# Substitutions in a minibinder against a bacterial alkylmercury lyase family protein

A cysteine set in a long loop marks the binding site on this target, a bacterial alkylmercury lyase family protein. Every structure and outcome described here reflects how a prediction model sees the interface, and none comes from an experiment.

Target sequence: MKVELLHILDCPNTDIAEANARAALDAIGFVDVAVELVAIRTEAEATNSPFGGSPTLLVDGVDLFPTAPVRSLACRVYSTESGFAGAPTPEQIEAALRGASR

Starting binder sequence: SLAPKLLKRLQKILIDLIKEKYGDKFFENVDPEKMLYDFIKQFVSQLEKPTAKQFIEAFSAVMIIDEKDIYDKLEKNGFTLDEIDIVLEDVKQ

In silico complex, binder last:
Amino acid sequence: MKVELLHILDCPNTDIAEANARAALDAIGFVDVAVELVAIRTEAEATNSPFGGSPTLLVDGVDLFPTAPVRSLACRVYSTESGFAGAPTPEQIEAALRGASR
Amino acid sequence: SLAPKLLKRLQKILIDLIKEKYGDKFFENVDPEKMLYDFIKQFVSQLEKPTAKQFIEAFSAVMIIDEKDIYDKLEKNGFTLDEIDIVLEDVKQ
Repeated sequence: MKVELLHILDCPNTDIAEANARAALDAIGFVDVAVELVAIRTEAEATNSPFGGSPTLLVDGVDLFPTAPVRSLACRVYSTESGFAGAPTPEQIEAALRGASR
Repeated sequence: SLAPKLLKRLQKILIDLIKEKYGDKFFENVDPEKMLYDFIKQFVSQLEKPTAKQFIEAFSAVMIIDEKDIYDKLEKNGFTLDEIDIVLEDVKQ
């Protein structure tokens, strides 16, 4: 399992998304799986990746929260149980990881 | 039409808010108008009937800017919630 966090350089939500992904992986027992940060610096890089806005969380190269591609350097909106957020919650990531595990 | 002019005005207000919070360097490698357009488009795509109040909540949460500061900037520029609703409807089409 490979976990990547795609982000733009000045994204205010990168650290929160990384922490939430770490918490979710630990909660389901993937304590040795790293969260790899991948900076998206150009529109070409955004277009050539499964980028859905910053932050995007990939598991084995696939967006854990499938959305329309974003071909520009833009922030991402997540809907959570408590409202809108700039990152998925640990609970959302955990549920999505369990659903992707087969 | 009215919606394209409203969109440009809204984008400027939001860009100014981001610059006030994070400095001009935030947009050093980012097209500010394209970033804000794609944010709005992404927001409207998630909802059947998006509202201005929901948009302000989403922008506040994503950019980590107090809702009070957003409402104050809108008021200072004479930009109303109804005008935001027009922009959201236009972008959703």

Each mutant is made from and compared with the baseline, the best design up to that point.

## 1. V30W/Q42V/Q46Y

V30W/Q42V/Q46Y is predicted to bind more weakly than the starting design, which remains the baseline. In a binder loop, Trp30 keeps valine's contact with target Leu73 and adds Ile8 and Ile40 through Thr42. On helix 2, Val42 packs against target Val70 and Val77 but cannot reproduce glutamine's hydrogen bonds to the Cys75 and Val77 backbone. Tyr46 keeps the bond to Val77 and loses the one to Ser79. The lost bonds may outweigh the added packing.

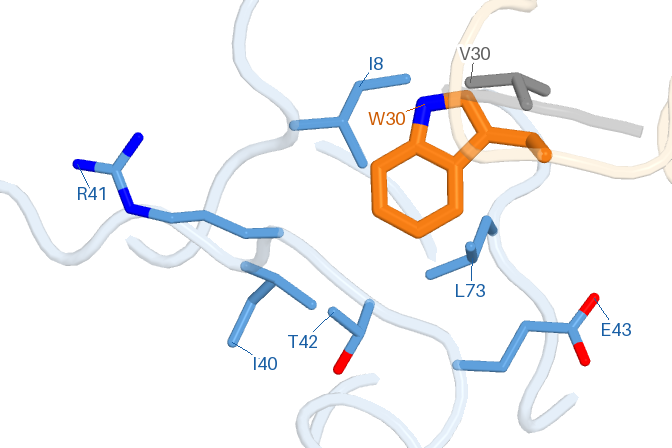
V30W near target Ile8, Arg41 and Leu73, with the old side chain gray, the new one orange and target residues blue. In every panel, a dashed line is a polar contact in that particular model; the text counts only contacts that most of the models share.

## 2. N29F/D38A/S45A

Computed binding goes up with N29F/D38A/S45A, and all three substitutions are carried forward. Binder loop position 29 only grazes the target before and after. On helix 2, Ala38 gives up aspartate's hydrogen bond to target Ser72, and position 45 has no consistent partner. These contacts do not explain the gain.

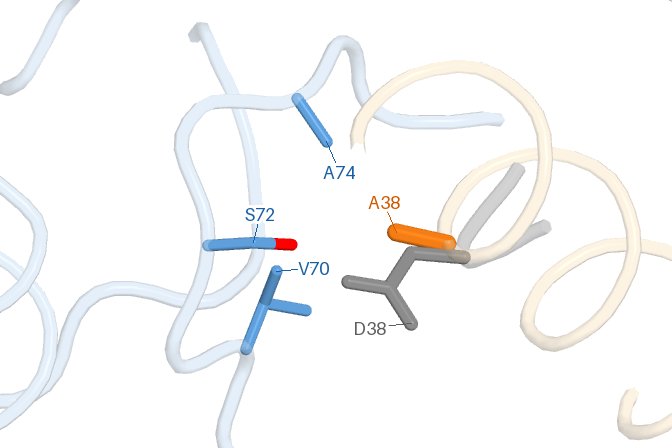
D38A beside target Val70, Ser72 and Ala74.

## 3. V62Q/M63L

Predicted affinity decreases sharply with V62Q/M63L, so the pair is dropped. On the baseline's helix 3, Val62 packs against target Val77 and Gly86 while its backbone hydrogen-bonds to Asn13, and Met63 rests on Cys75. The mutant cannot be placed reliably. A longer, polar glutamine may fit poorly against Val77, although Leu63 could also contribute.

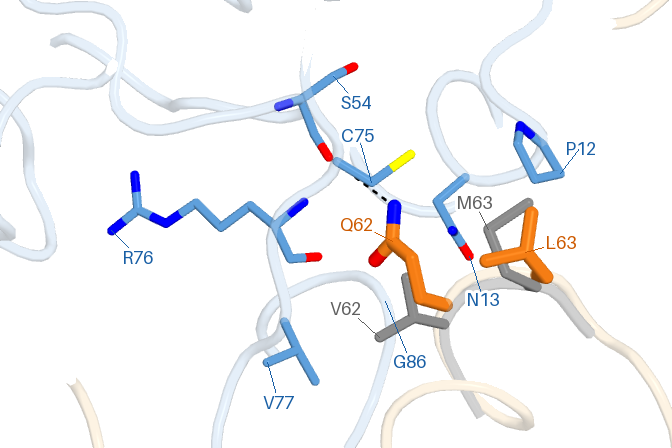
V62Q/M63L with target Asn13, Cys75, Val77 and Gly86.

## 4. A61G/M63Q

A61G/M63Q, also on helix 3, is computed to be unfavorable and is not kept. Binder Ala61 packs against target Phe84 and Met63 against Cys75, whereas their replacements make only glancing contact. Binder Gln46 also loses its bond to Ser79. Removing a methyl group and exchanging a thioether for an amide plausibly thins the nonpolar interface.

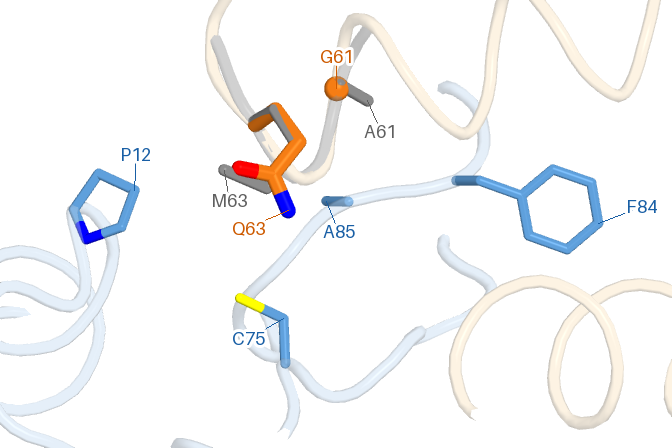
A61G/M63Q with target Pro12, Cys75, Phe84 and Ala85.

## 5. V30Y/Q42T/A58Y

The predicted effect of V30Y/Q42T/A58Y is strongly negative, and the baseline stands. Binder Tyr30 retains target Leu73 and adds a hydrogen bond to the Leu9 backbone. Thr42, perhaps too short, loses the bonds to Cys75 and Val77. On helix 3, Tyr58 meets target Val77 where alanine met Phe84, and binder Met35 comes away from Ala74 and Cys75, suggesting a poorer fit along the cysteine loop.

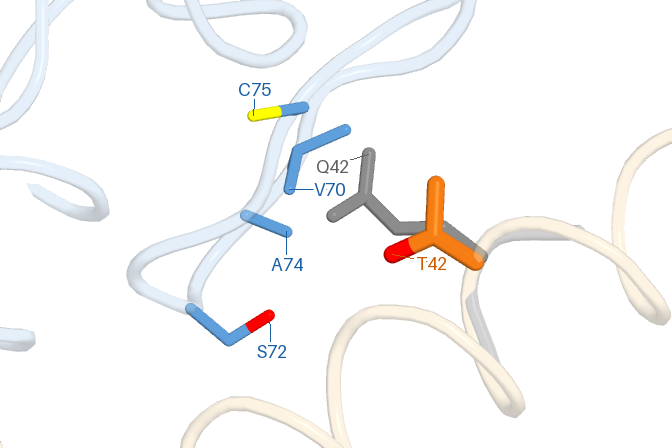
Q42T near target Val70, Ala74 and Cys75, with the old binder overlaid on the new pose.

## 6. V30I/Q46H

V30I/Q46H is predicted to bind more tightly and becomes the baseline. Binder Ile30 lies against target Leu73, as valine does. His46 preserves the hydrogen bond to the Val77 backbone and, although it lacks the Ser79 bond in this model, adds packing against Val77 and Phe84. A compact ring that both bonds and packs may suit this spot, but its effect is not separated from that of Ile30.

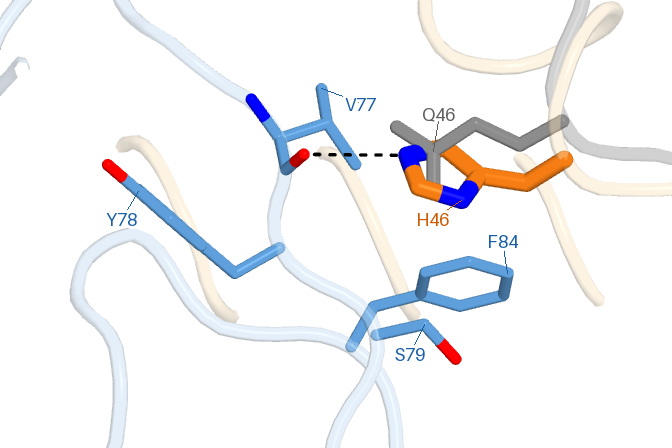
Q46H among target Val77, Tyr78, Ser79 and Phe84.

## 7. M35L/Q42W/A61F

With M35L/Q42W/A61F, computed binding goes down steeply, and the mutant is discarded. No dependable binding geometry emerges. In the baseline, Met35 on helix 2 covers target Ala74 and Cys75, Gln42 bonds to the loop backbone, and Ala61 skims Phe84 through Gly86. Two large aromatic side chains may crowd this close approach.

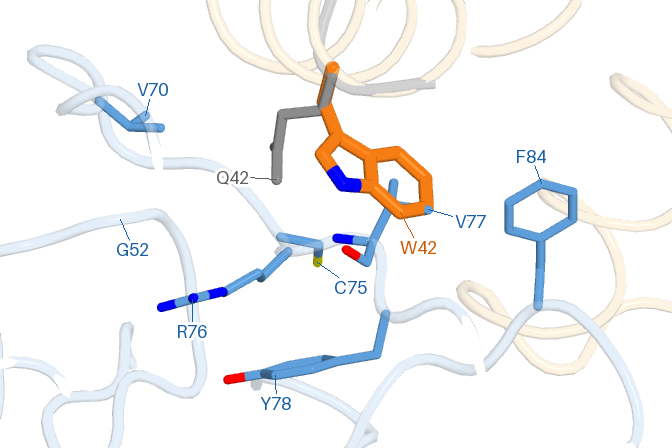
Q42W, overlaid on the earlier design's pose, near target Val70, Cys75, Arg76 and Val77.

## 8. F26Y/M35S/Q42N

Predicted affinity increases with F26Y/M35S/Q42N, which is adopted as the baseline. In the binder loop, Tyr26 keeps phenylalanine's contact with target Asp10. Ser35 trades methionine's packing for a hydrogen bond to the Leu73 backbone. The shorter Asn42 releases Cys75 but still bonds to the Val77 backbone and lies against Arg76, while binder Phe39 gains contact with Cys75. Small polar side chains seem well matched to the target loop's available backbone, though none is tested alone.

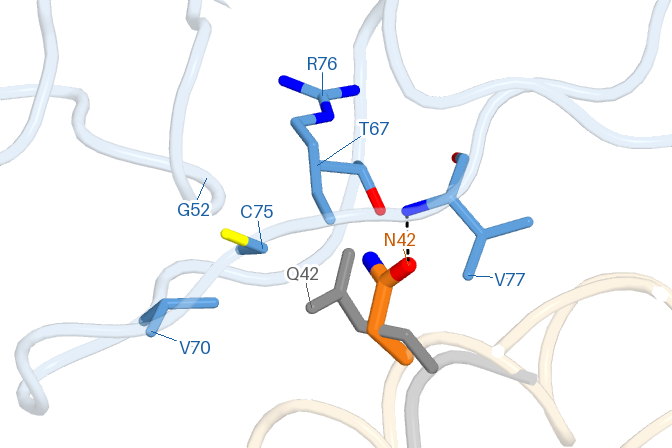
Q42N with target Val70, Cys75, Arg76 and Val77.

## 9. F27L/A61G/D72E

F27L/A61G/D72E is computed to be highly unfavorable and is set aside. Binder positions 27, in a loop, and 72, on helix 4, have no stable target contact in either design, and Gly61 loses alanine's light touch near Phe84. The binder shifts, and Asn42 parts from target Arg76 and Val77. A helix loosened by glycine or altered packing within the binder could be responsible.

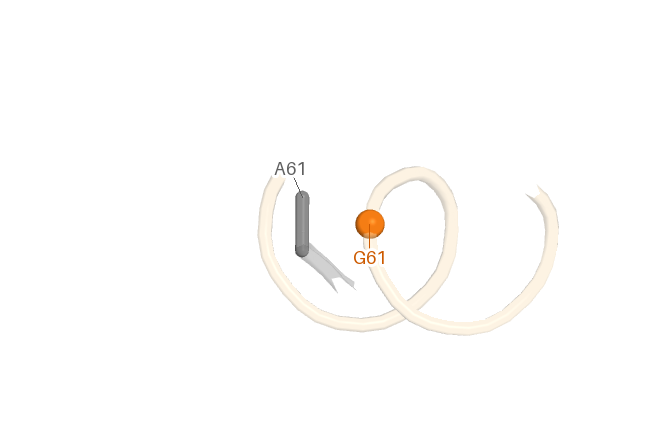
A61G with the old binder overlaid on the new pose and no target residue near enough to draw.

## 10. S35V/N42L

S35V/N42L is predicted to bind much more weakly, leaving the baseline unchanged. Binder Val35 merely brushes target Leu73 and Ala74, and Leu42 packs against Val70 instead of Arg76. Neither side chain can form hydrogen bonds, so the lost links to the Leu73 and Val77 backbone are a likely cause.

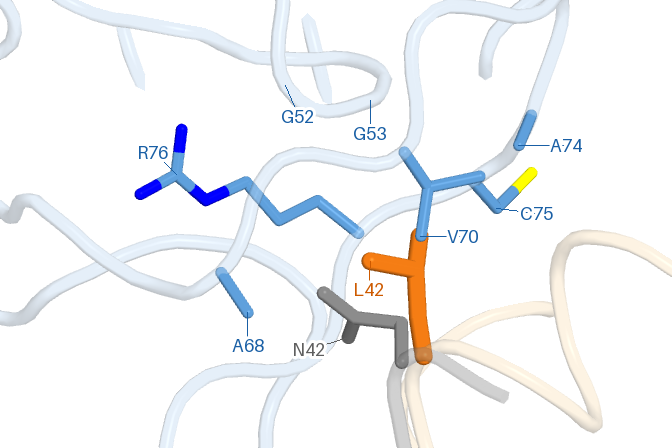
N42L near target Gly52, Val70, Cys75 and Arg76.

## 11. F29D/H46Y/A58L

F29D/H46Y/A58L has a large negative predicted effect and is rejected. Its placement is too uncertain to assign contacts. In the baseline, Phe29 is peripheral, His46 bonds to target Val77 and Ser79 while packing against Tyr78, and Ala58 fits against Val77 and Phe84. Enlarging both residues beside Val77 may overfill that space.

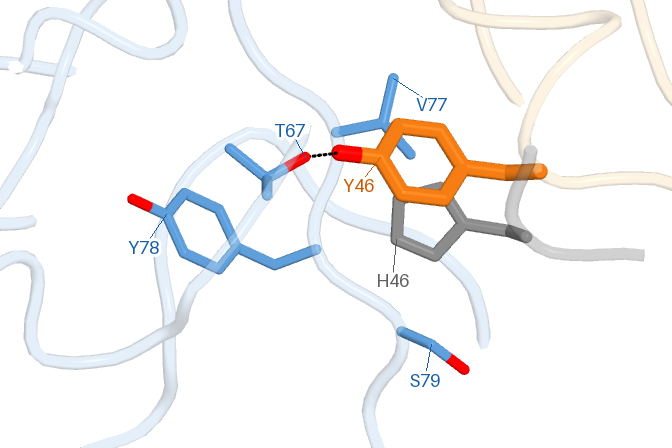
H46Y with target Thr67, Val77, Tyr78 and Ser79.

## 12. I30Q/N42D/F43L

Computed binding falls far below the baseline for I30Q/N42D/F43L, which is not retained. Yet binder Gln30 still meets target Leu73, Asp42 keeps Arg76 and the Val77 backbone bond, and Leu43 on helix 2 preserves the Phe84 contact. Elsewhere, binder Phe39 loses Cys75 and His46 loses Tyr78. The contacts explain little of so large a drop, though partly burying a charge at position 42 could be costly.

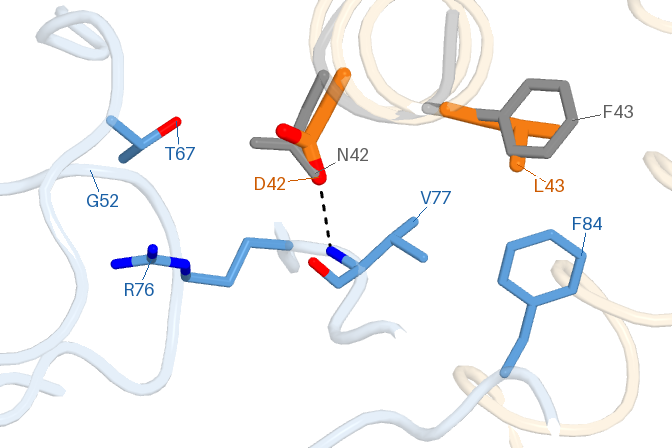
N42D/F43L beside target Arg76, Val77 and Phe84.

## 13. A38D/I64K

A38D/I64K leaves predicted affinity about the same, so the baseline is kept. Binder Asp38 regains the hydrogen bond to target Ser72 and packs against Val70, while Lys64, in a loop, loses most of isoleucine's contact with Pro12. The effects may cancel, or both may be small.

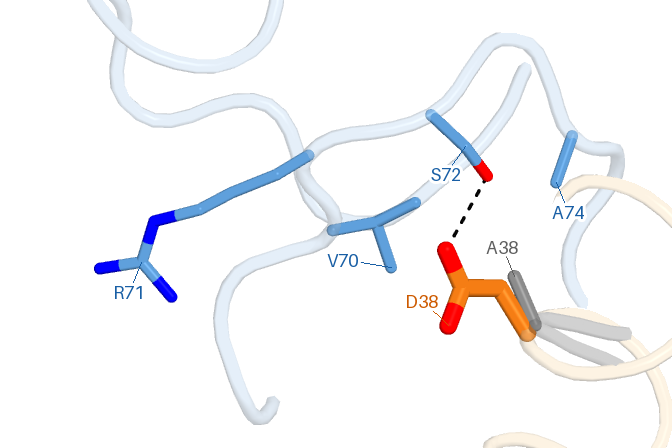
A38D with target Val70, Arg71, Ser72 and Ala74.

## 14. N42L/A45S/H46M

The predicted effect of N42L/A45S/H46M is negative, and it is not carried forward. Binder position 45 still has no regular partner. Leu42 packs against target Val70 and Arg76, and Met46 against Val77 through Ser79 and Phe84, but the hydrogen bonds of Asn42 and His46 are gone. Nonpolar contact apparently does not replace them.

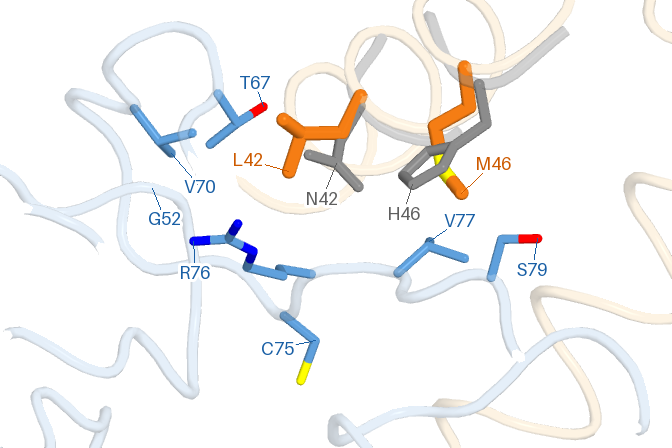
N42L/H46M near target Val70, Arg76, Val77 and Ser79.

## 15. K34L/A38V/Q54E

Predicted affinity decreases with K34L/A38V/Q54E, and the baseline holds. On helix 2, Leu34 exchanges lysine's salt bridge with target Glu43 for contact with Ser72, and Val38 packs more fully than alanine against Val70 and Ala74. On helix 3, Glu54 retains little of glutamine's contact with Phe84. Losing the charge pair or loosening the packing around Phe84 could account for the result.

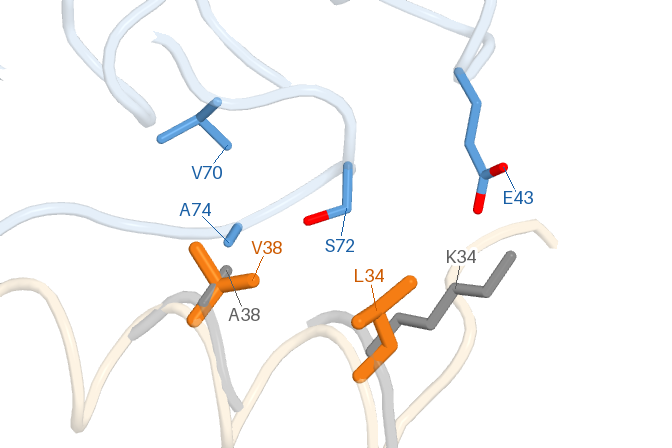
K34L/A38V with target Glu43, Val70, Ser72 and Ala74.

## 16. F29G/A38D/M63H

Computed binding is essentially unchanged by F29G/A38D/M63H, which is not adopted. Binder Gly29, like phenylalanine, only skirts target Arg41 and Leu73. Asp38 again bonds to Ser72, and His63 takes over methionine's contact with Cys75. These positions appear tolerant, although offsetting effects remain possible.

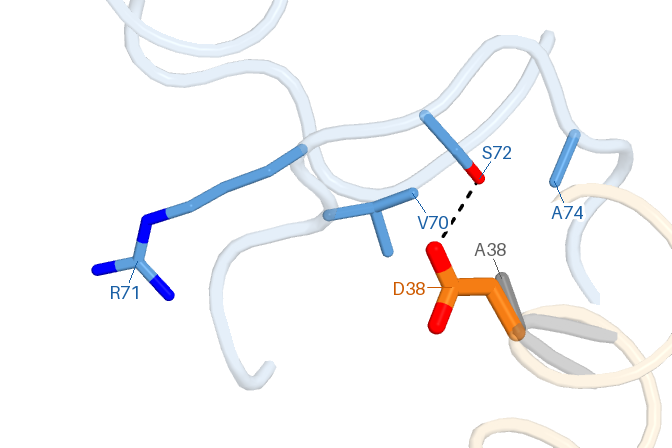
A38D alongside target Val70, Arg71, Ser72 and Ala74.

## The resulting design and what the predictions favor

The best design is mutant 8, which carries F26Y/N29F/V30I/M35S/D38A/Q42N/S45A/Q46H. It is predicted to bind far more tightly than the starting design, and its interface is modelled with confidence.

Final binder sequence: SLAPKLLKRLQKILIDLIKEKYGDKYFEFIDPEKSLYAFIKNFVAHLEKPTAKQFIEAFSAVMIIDEKDIYDKLEKNGFTLDEIDIVLEDVKQ

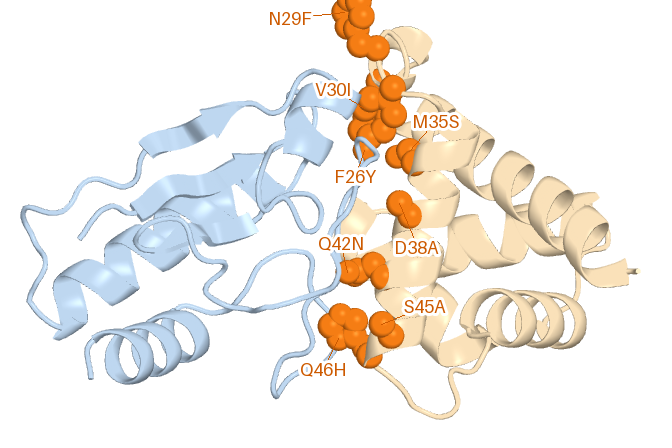
The final complex, with the target pale blue, the binder pale orange and side chains that differ from the start as orange spheres.

Because every mutant combines substitutions, preferences at single positions are inferences. The predictions chiefly favor compact, neutral hydrogen-bonding side chains along binder helix 2, facing the target's loop backbone: Ser35 for Leu73, and Asn42 and His46 for Val77. Nonpolar packing surrounds them, with binder Phe39, Val62 and Met63 at target Cys75, Phe43 and a small Ala58 at Phe84, and Ile30 at Leu73. Binder Lys34 supplies a positive charge opposite target Glu43, while positions 29 and 38 seem to allow more variety.

The predictions disfavor combinations that put a nonpolar residue, threonine or aspartate at binder position 42, or tyrosine or methionine at 46. They also disfavor those that enlarge Ala58, replace Ala61 with glycine or phenylalanine, or exchange Val62 for glutamine. Above all, they argue against giving up the hydrogen bonds to the target's Val77 backbone for extra hydrophobic contact.